The target is a cyclase from Trebouxiophyceae.

Target sequence: MAVSIVDLNDRPGPRSALIALKLPEILVQGIIDISIGLGPQTVLMDSQDGMGDFRYLRNSIDDGDFFNGSELKEFTAHAGTHVDAPGHFVNEAYHANKGIHQLNLNVLNGAVLIIEVPDETNITAAALEALHIPQGTIRVIFKTLNTKKKLMTQTAFEPGYTAVTKDGAEWIVKRGDIRLVGLDYMSIAIYDDLTGPHVALLTDEIIPLEGLVLEDVEPGLYELQCLPMKLVNSDGAPTRCILR

Starting minibinder sequence: MKREADVLIEVYDEDTGEQILYIIFHVDEDEDLDEALRMVLEGIKEYAKENGLDLILRIIIWNPSFRPEDIEKIDLGDDFEVEIDENGNIIVRV

The two are predicted to dock like this:
């Protein structure tokens, strides 16, 4: 039996506790990187050609400089694996400066349930009811047919991806316990209704975590760690996410 | 019961209501879920005793085929004060 224990260190709120007393041997679990690399071929919403070039070598050792240094130019805040802030779809939140830099990181970090969605359905209220998500679940990541189709690693955008419907998003809001919803493609919302699910979730400050790479992830409970770029007043940011 | 499952145990200080840690573990399909739970709970009970703490534990169990009625089949023995809360979660006081 392998056991992972997370000590909630000297942060405001939960206090540190001694983890290992009389418990089974604690194994340091390996890190599973669930993030897509950001490169010219990385899938981009509504594009057949990916992100294109956005990294430019300003200084090069090959050209006689002392170092290699690159500039990053012109790419979306919603690139690859990324987090949405409420201002992405809720204009009042955007003008209230509720940007990605002010998100509660306790929402993005902690125990997470990775749950598999059947191949033949979007994430509707009926599908969610049938998954039997335990009460008290704070963070849920959906592993879908998108992973089986390897959509995140294909350059061309696929509008027929699996995602949350409006009634699915409303079901999640009604639960009252879920604060983070993750998906293995570029939008938490189905392509035919990008607005309904985003507005429902973000109005209740339920945070979408999008563009996850889950090929190496079995369904179950993990510790999620996601830290988006601290972009001041941005409507989202790329993030490096891991499971352990 | 021999059943593959993932388990989350949230540990709260009963006096302050603050969560002080959480524990995640996996039980393989050839292992006994009830025995695994008892072993982990006994470790937490010893921790509580050594530190003079009164703890409330909320236990979440997950498996793709796990249903609410499966919670009632879990046998933690007589050594623990066990309740089921209004949401169907297992609560243990140590």
């Amino acid at each position: 039996m392998a056991v992972s224990i997370v000590d909630l260190n000297d942060r405001p709120g939960p206090r540190s506790a001694l983890i290992a007393l009389k418990l089974p041997e604690i194994l340091v679990q390996g890190i599973i990187d669930i993030s897509i690399g950001l490169g010219p071929q990385t899938v981009l919403m509504d594009s057949q050609d990916g992100m294109g070039d956005f990294r430019y070598l300003r200084n090069s050792i090959d050209d006689g400089d002392f170092f290699n240094g690159s500039e990053l130019k012109e790419f979306t805040a919603h690139a690859g694996t990324h987090v949405d802030a409420p201002g992405h779809f809720v204009n009042e939140a955007y003008h209230a400066n509720k940007g990605i830099h002010q998100l509660n990181l306790n929402v993005l970090n902690g125990a997470v349930l990775i749950i598999e969605v059947p191949d033949e359905t979007n994430i509707t209220a009926a599908a969610l009811e049938a998954l039997h998500i335990p009460q008290g679940t704070i963070r849920v990541i959906f592993k879908t047919l998108n992973t089986k189709k390897k959509l995140m690693t294909q350059t061309a955008f696929e509008p027929g991806y699996t995602a949350v419907t409006k009634d699915g998003a409303e079901w999640i809001v009604k639960r009252g316990d879920i604060r983070l919803v993750g998906l293995d493609y570029m939008s938490i919302a189905i392509y035919d209704d990008l607005t309904g699910p985003h507005v429902a979730l973000l109005t209740d400050e339920i945070i979408p975590l999008e563009g996850l790479v889950l090929e190496d992830v079995e369904p179950g409970l993990y510790e999620l760690q996601c830290l988006p770029m601290k972009l001041v007043n941005s409507d989202g940011a790329p993030t490096r996410c891991i499971l352990r | 019961m021999k059943r593959e499952a993932d388990v989350l145990i949230e540990v709260y200080d009963e006096d302050t209501g603050e969560q002080i840690l959480y524990i995640i573990f996996h039980v393989d399909e050839d292992e006994d879920l009830d025995e695994a739970l008892r072993m982990v709970l006994e470790g937490i009970k010893e921790y509580a005793k050594e530190n003079g703490l009164d703890l409330i534990l909320r236990i979440i169990i997950w498996n793709p085929s796990f249903r609410p009625e499966d919670i009632e089949k879990i046998d933690l023995g007589d050594d623990f004060e066990v309740e089921i809360d209004e949401n169907g979660n297992i609560i243990v006081r140590v």

Every structure and binding outcome described here comes from computational prediction, not from measurement.

The first candidate carries Leu8→Trp in the binder's first strand, and computed binding drops sharply. The leucine rests against target Ala111, whereas with tryptophan the binder can no longer be placed reliably on the target. The indole ring may be too large for this spot.

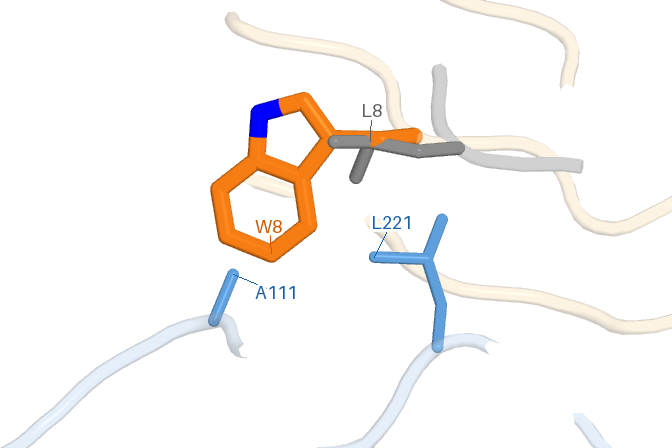
Leu8→Trp beside target Ala111 and Leu221, with the old side chain gray, the new one orange and target residues blue. Only one of the repeated predictions is pictured each time, with dashes for its possible hydrogen bonds; a bond that most other predictions lack is treated as absent in the text.

Ile20→Asp, Tyr22→Phe and Ile24→Leu in the second strand, together with Ala36→Asn in the first helix, are computed to be strongly unfavorable. In the parent sequence, binder residues 22 and 24 form backbone hydrogen bonds with target Val6 and Ser4, pairing the two chains as a β-sheet. The candidate has no dependable binding mode. Aspartate and leucine favor strands less than isoleucine does and may weaken that pairing, though no single mutation can be blamed.

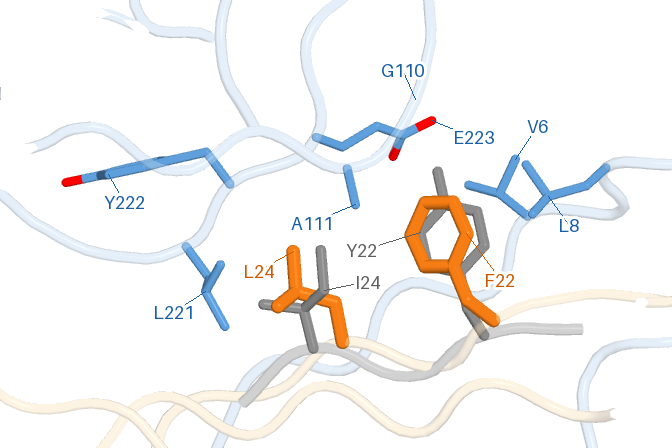
Tyr22→Phe and Ile24→Leu with target Val6, Ala111, Leu221 and Tyr222.

With Asp13→Asn, Glu18→Val, Glu31→Asp and Glu50→Arg, computed binding is essentially unchanged. All four positions are peripheral: in the binder's first helix, Glu50 only grazes target Lys22, and its replacement only grazes target Ala20. A backbone hydrogen bond appears between binder His26 and target Ala2 without evident benefit, and the starting design remains the parent sequence.

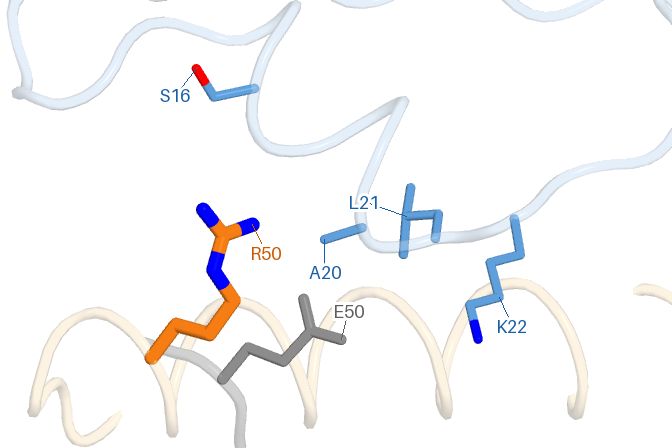
Glu50→Arg near target Ala20 and Lys22.

Asp6→Ser and Tyr22→Lys come next, and computed binding goes up. In the first strand, serine keeps the aspartate's contacts with target Gly220 and Leu221, including a hydrogen bond to the Leu221 backbone. Lysine preserves the strand pairing but trades packing against target Val6, Gly110 and Ala111 for a salt bridge to target Glu223, and the binder shifts position. The charge pair plausibly contributes, although this candidate does not separate the two mutations. Both enter the parent sequence.

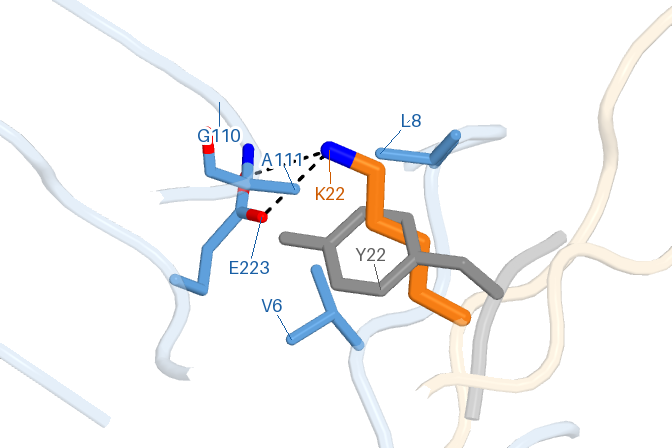
Tyr22→Lys with target Val6, Leu8 and Glu223.

The single mutation Ile24→Tyr is computed to be highly favorable. Isoleucine at this second-strand position already pairs with the backbone of target Ser4 and touches target Tyr222 and Glu223. Tyrosine retains all of this, extends the packing to target Val6 and Leu221, and hydrogen bonds to Glu223 and the Tyr222 backbone. A ring tipped with a hydroxyl appears well matched to a site where nonpolar surface lies beside polar groups. The mutation is carried forward.

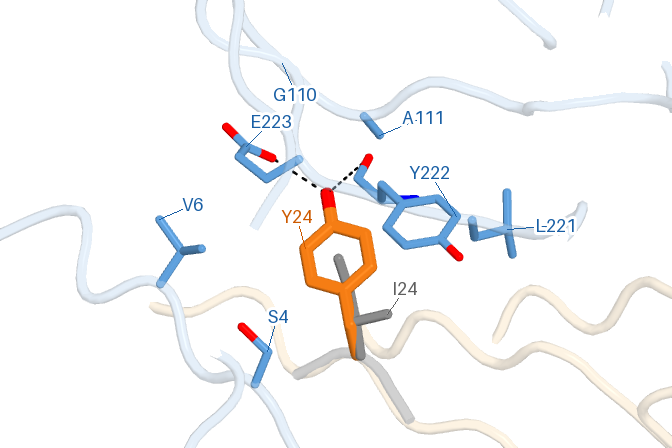
Ile24→Tyr among target Ser4, Val6, Leu221, Tyr222 and Glu223.

Glu18→Lys, Gln19→Met, Tyr24→Leu and Tyr47→Phe together send computed binding far down. Binder Leu24 still lies against target Leu221 and Tyr222, but it cannot make the tyrosine's side-chain hydrogen bonds. The charge reversal at binder loop position 18 also removes a salt bridge to target Arg11. Both losses may matter, and the parent sequence is kept.

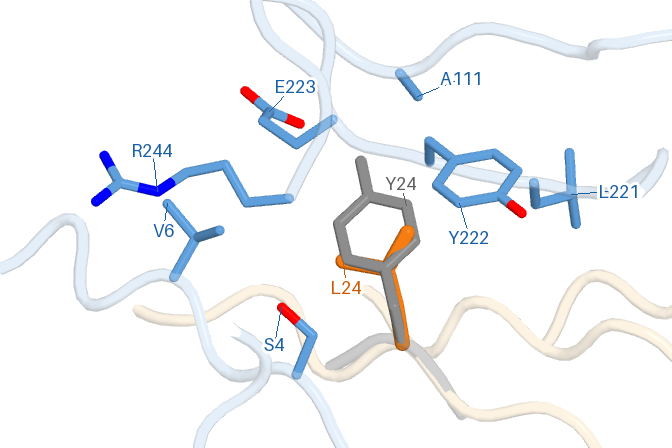
Tyr24→Leu with target Leu221, Tyr222 and Glu223.

A candidate pairing Gln19→Arg with Tyr24→Lys is computed to be very unfavorable. In the parent sequence, the loop glutamine leans on target Leu8, but the candidate yields no trustworthy complex to compare. Although lysine could in principle pair with target Glu223, a flexible, charged chain is probably a poor substitute for the ring.

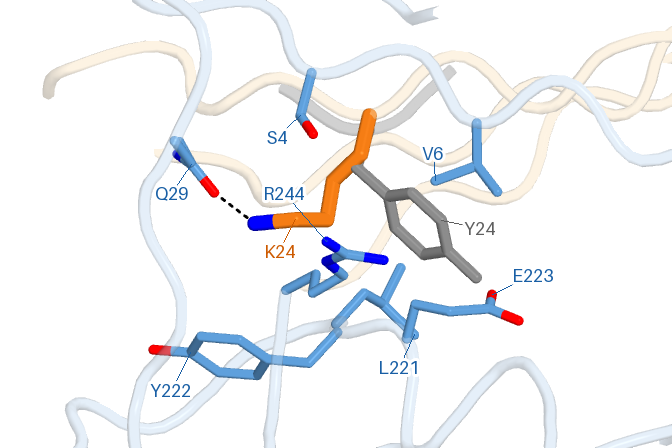
Tyr24→Lys near target Val6, Tyr222 and Glu223.

When Arg3→Leu, Thr16→Asp, Lys22→Ile and Ile44→Met are combined, computed binding falls steeply. No well-defined complex emerges, so only the old contacts offer clues. Binder Arg3 hydrogen bonds to target Tyr222 and the backbone of target Pro219, while binder Lys22 pairs with target Glu223. Hydrocarbon side chains can supply none of these polar links, which may account for the decline.

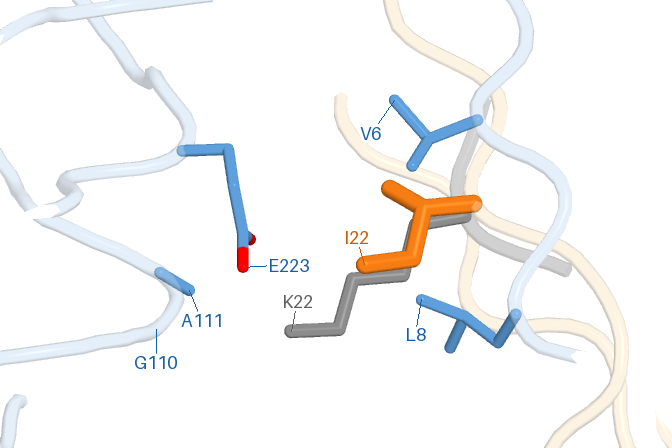
Lys22→Ile with target Val6, Leu8 and Glu223.

Asp13→Met, Ile20→Tyr, Leu21→Phe and Glu46→Ala leave computed binding about level. The binder moves, losing the salt bridge from its Asp13 to target Arg11 and the backbone pairing of its residue 20 with target Leu8. Neither new ring in the second strand finds much to touch. The contacts do not explain why these losses cost so little, and the mutations are not adopted.

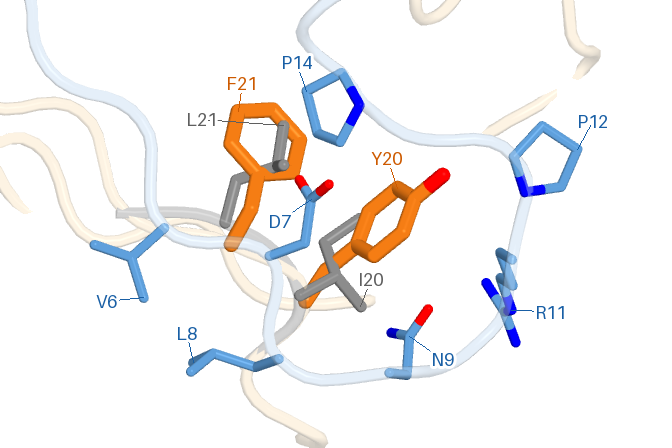
Ile20→Tyr and Leu21→Phe near target Asp7, Leu8 and Arg11.

The combination of Glu18→Met, Met39→Lys, Glu42→Asn and Ile60→Gln is computed to be favorable. In the binder's first helix, Met39 touches target Pro24, whereas Lys39 forms a salt bridge with target Glu25. Another bridge appears between binder Glu46 and target Lys22, while those to target Arg11 disappear. Binder Gln60, in the third strand, keeps the contact with target Leu221, and binder Asn42 has no steady partner. Better charge matching along the helix is a reasonable but unproven explanation. All four mutations join the parent sequence.

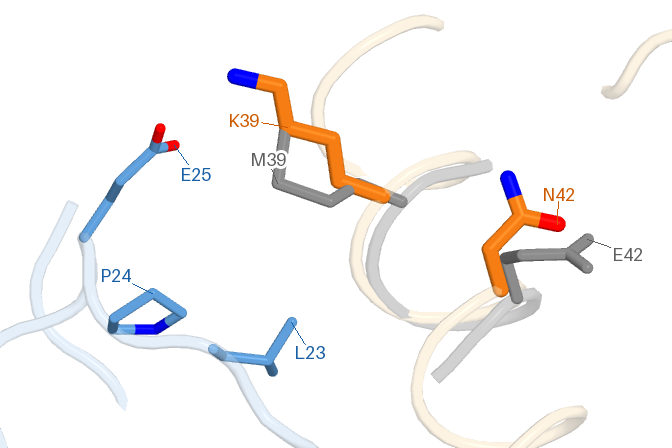
Met39→Lys and Glu42→Asn with target Leu23, Pro24 and Glu25.

With Gln19→Trp and Tyr24→Ser, computed binding goes down markedly. Backbone hydrogen bonds to target Asn9 and Ser4 survive, but the tryptophan lacks the glutamine's contact with target Leu8, and serine loses all of the tyrosine's packing and side-chain hydrogen bonds. A hydroxyl alone seems insufficient without a ring to fill the space and carry it to its partners.

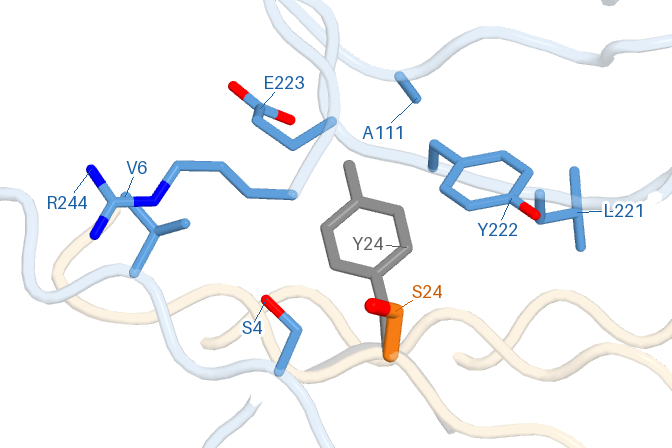
Tyr24→Ser among target Ala111, Leu221, Tyr222 and Glu223.

Met18→Phe, on its own, is computed to be neutral. The loop methionine merely brushes target Asn9, and phenylalanine makes no lasting contact, so the added ring apparently has nothing to bury itself against. Methionine stays in the parent sequence.

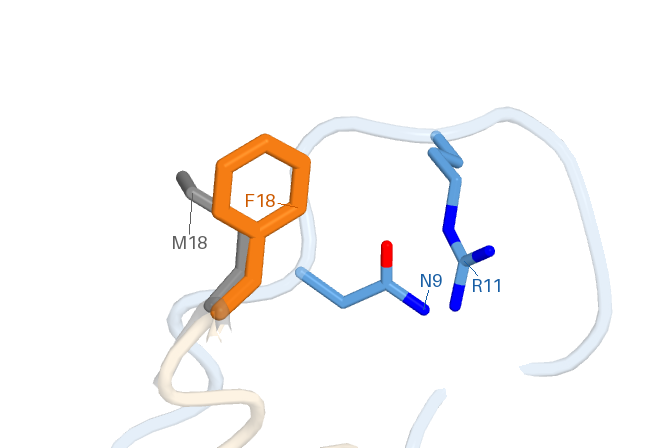
Met18→Phe near target Asn9 and Arg11.

Leu8→Lys and Gln60→Glu, in the first and third strands, lower computed binding greatly. The lysine lies against target Ala111 and the glutamate against target Leu221, while binder Tyr24 loses its hydrogen bond to the backbone of target Tyr222. Each mutation puts a charge on nonpolar surface, where the cost of shedding water probably goes unrepaid.

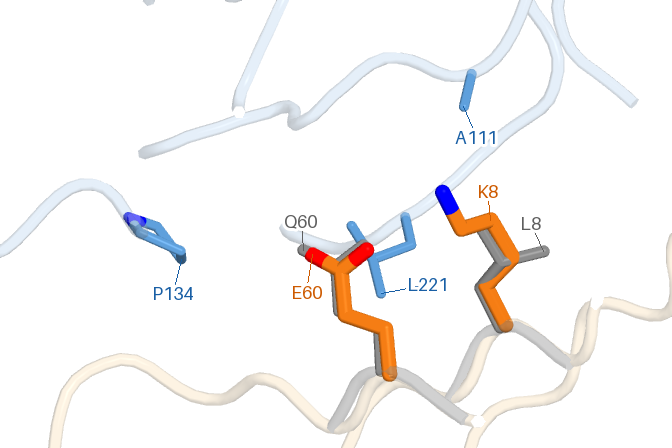
Leu8→Lys and Gln60→Glu with target Ala111, Pro134 and Leu221.

The candidate bearing Met18→Asn, Ile23→Trp, Arg67→His and Asn87→Thr is computed to be strongly unfavorable. In the second strand, tryptophan meets target Ile5 as isoleucine does, but the binder is displaced. Binder His67, in a loop, still touches target His132 but lacks the arginine's hydrogen bond to it. Added bulk and the missing bond are both possible causes.

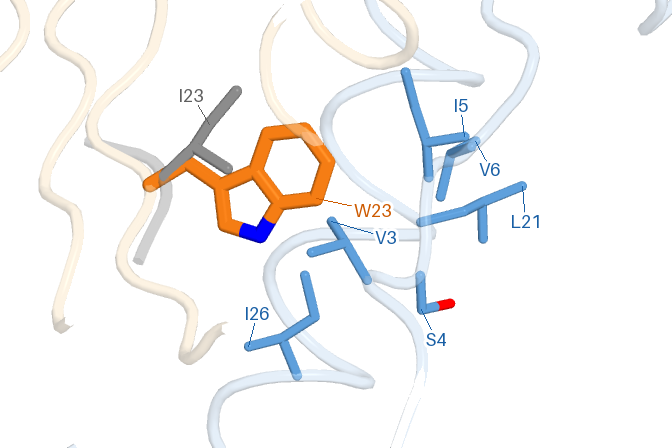
Ile23→Trp beside target Val3, Ile5 and Leu21.

Introducing Asp15→Lys, Leu21→Ala, Lys22→Tyr and Gly43→Ser brings computed binding down by a wide margin. The binder finds no reliable placement. In the parent sequence, its Leu21 touches target Asp7 and its Lys22 pairs with target Glu223. Shortening one and neutralizing the other could both hurt, and their shares cannot be told apart here.

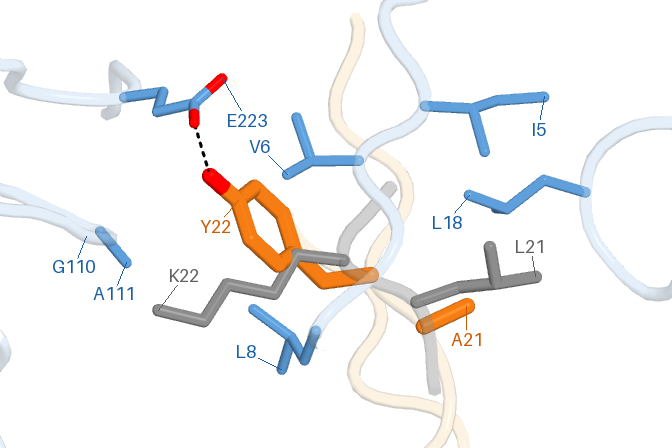
Lys22→Tyr and Leu21→Ala with target Ile5, Val6, Leu8 and Glu223.

Lys22→Tyr alone is computed to be severely unfavorable, again with no dependable complex. This isolates the importance of the lysine, presumably through its salt bridge to target Glu223. The starting design does accommodate tyrosine here, so context seems to matter: with binder Tyr24 now on the same face of the strand, a second ring may be hard to fit.

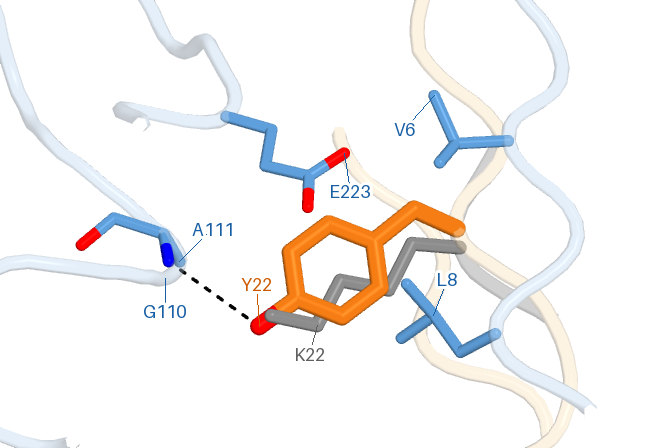
Lys22→Tyr near target Val6, Ala111 and Glu223.

Asp13→Asn makes no appreciable difference to computed binding. Neither residue at this first-strand position holds a steady contact with the target in the present background, which suggests that the charge is dispensable. The parent sequence keeps its aspartate.

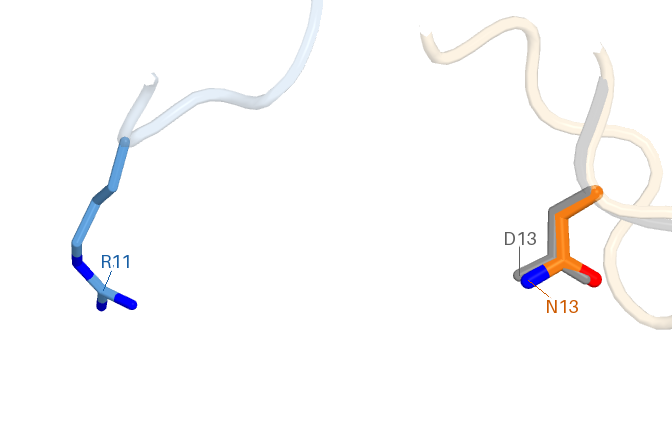
Asp13→Asn with target Arg11.

With Ser6→Glu and Gly43→Ala, computed binding declines steeply. Glutamate remains against target Gly220 and Leu221 but loses the hydrogen bond to the Leu221 backbone. Serine and aspartate both make that bond, so length looks a likelier problem than charge. The alanine adds a contact with target Leu23, however, and crowding at the binder's first helix cannot be excluded. Neither mutation is retained.

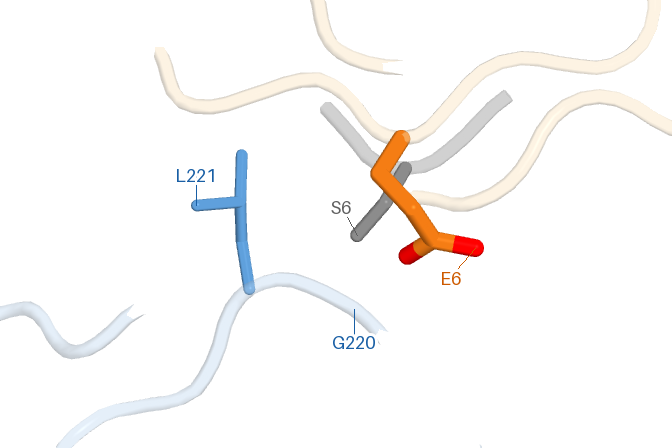
Ser6→Glu beside target Gly220 and Leu221.

The best design overall carries Asp6→Ser, Glu18→Met, Tyr22→Lys, Ile24→Tyr, Met39→Lys, Glu42→Asn and Ile60→Gln. Its computed binding is far above that of the starting design, and its interface is predicted with confidence.

Final sequence: MKREASVLIEVYDEDTGMQILKIYFHVDEDEDLDEALRKVLNGIKEYAKENGLDLILRIQIWNPSFRPEDIEKIDLGDDFEVEIDENGNIIVRV

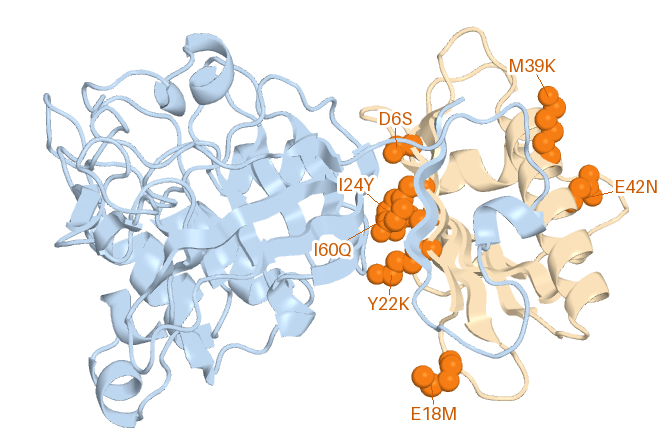
The whole final complex, with the target pale blue, the binder pale orange and side chains that differ from the start as orange spheres.

The predictions favor a binder that extends the target's β-sheet, with binder residues 20, 22 and 24 pairing along the backbone of target Leu8, Val6 and Ser4. Two side chains on this strand have the clearest support: tyrosine at 24, which combines packing with hydrogen bonds to target Tyr222 and Glu223, and lysine at 22, which complements the charge of Glu223.

Less directly, they favor a short hydrogen-bonding residue at binder position 6, an uncharged one at 60, and helix charges opposite to target Glu25 and Lys22. Binder Arg67 hydrogen bonds to target His132. Binder Phe25 covers target Met1 and Val3, and binder Trp62 covers the nonpolar patch around target Leu113 and Ile115, although neither ring is tested by mutation.

The predictions disfavor replacing binder Lys22 or Tyr24, or placing tryptophan at binder position 8. Combined mutations also caution against charges at binder positions 8 and 60, extra bulk at 23 and a long side chain at 6. Changes at the peripheral binder positions 13 and 18 are expected to offer little on their own.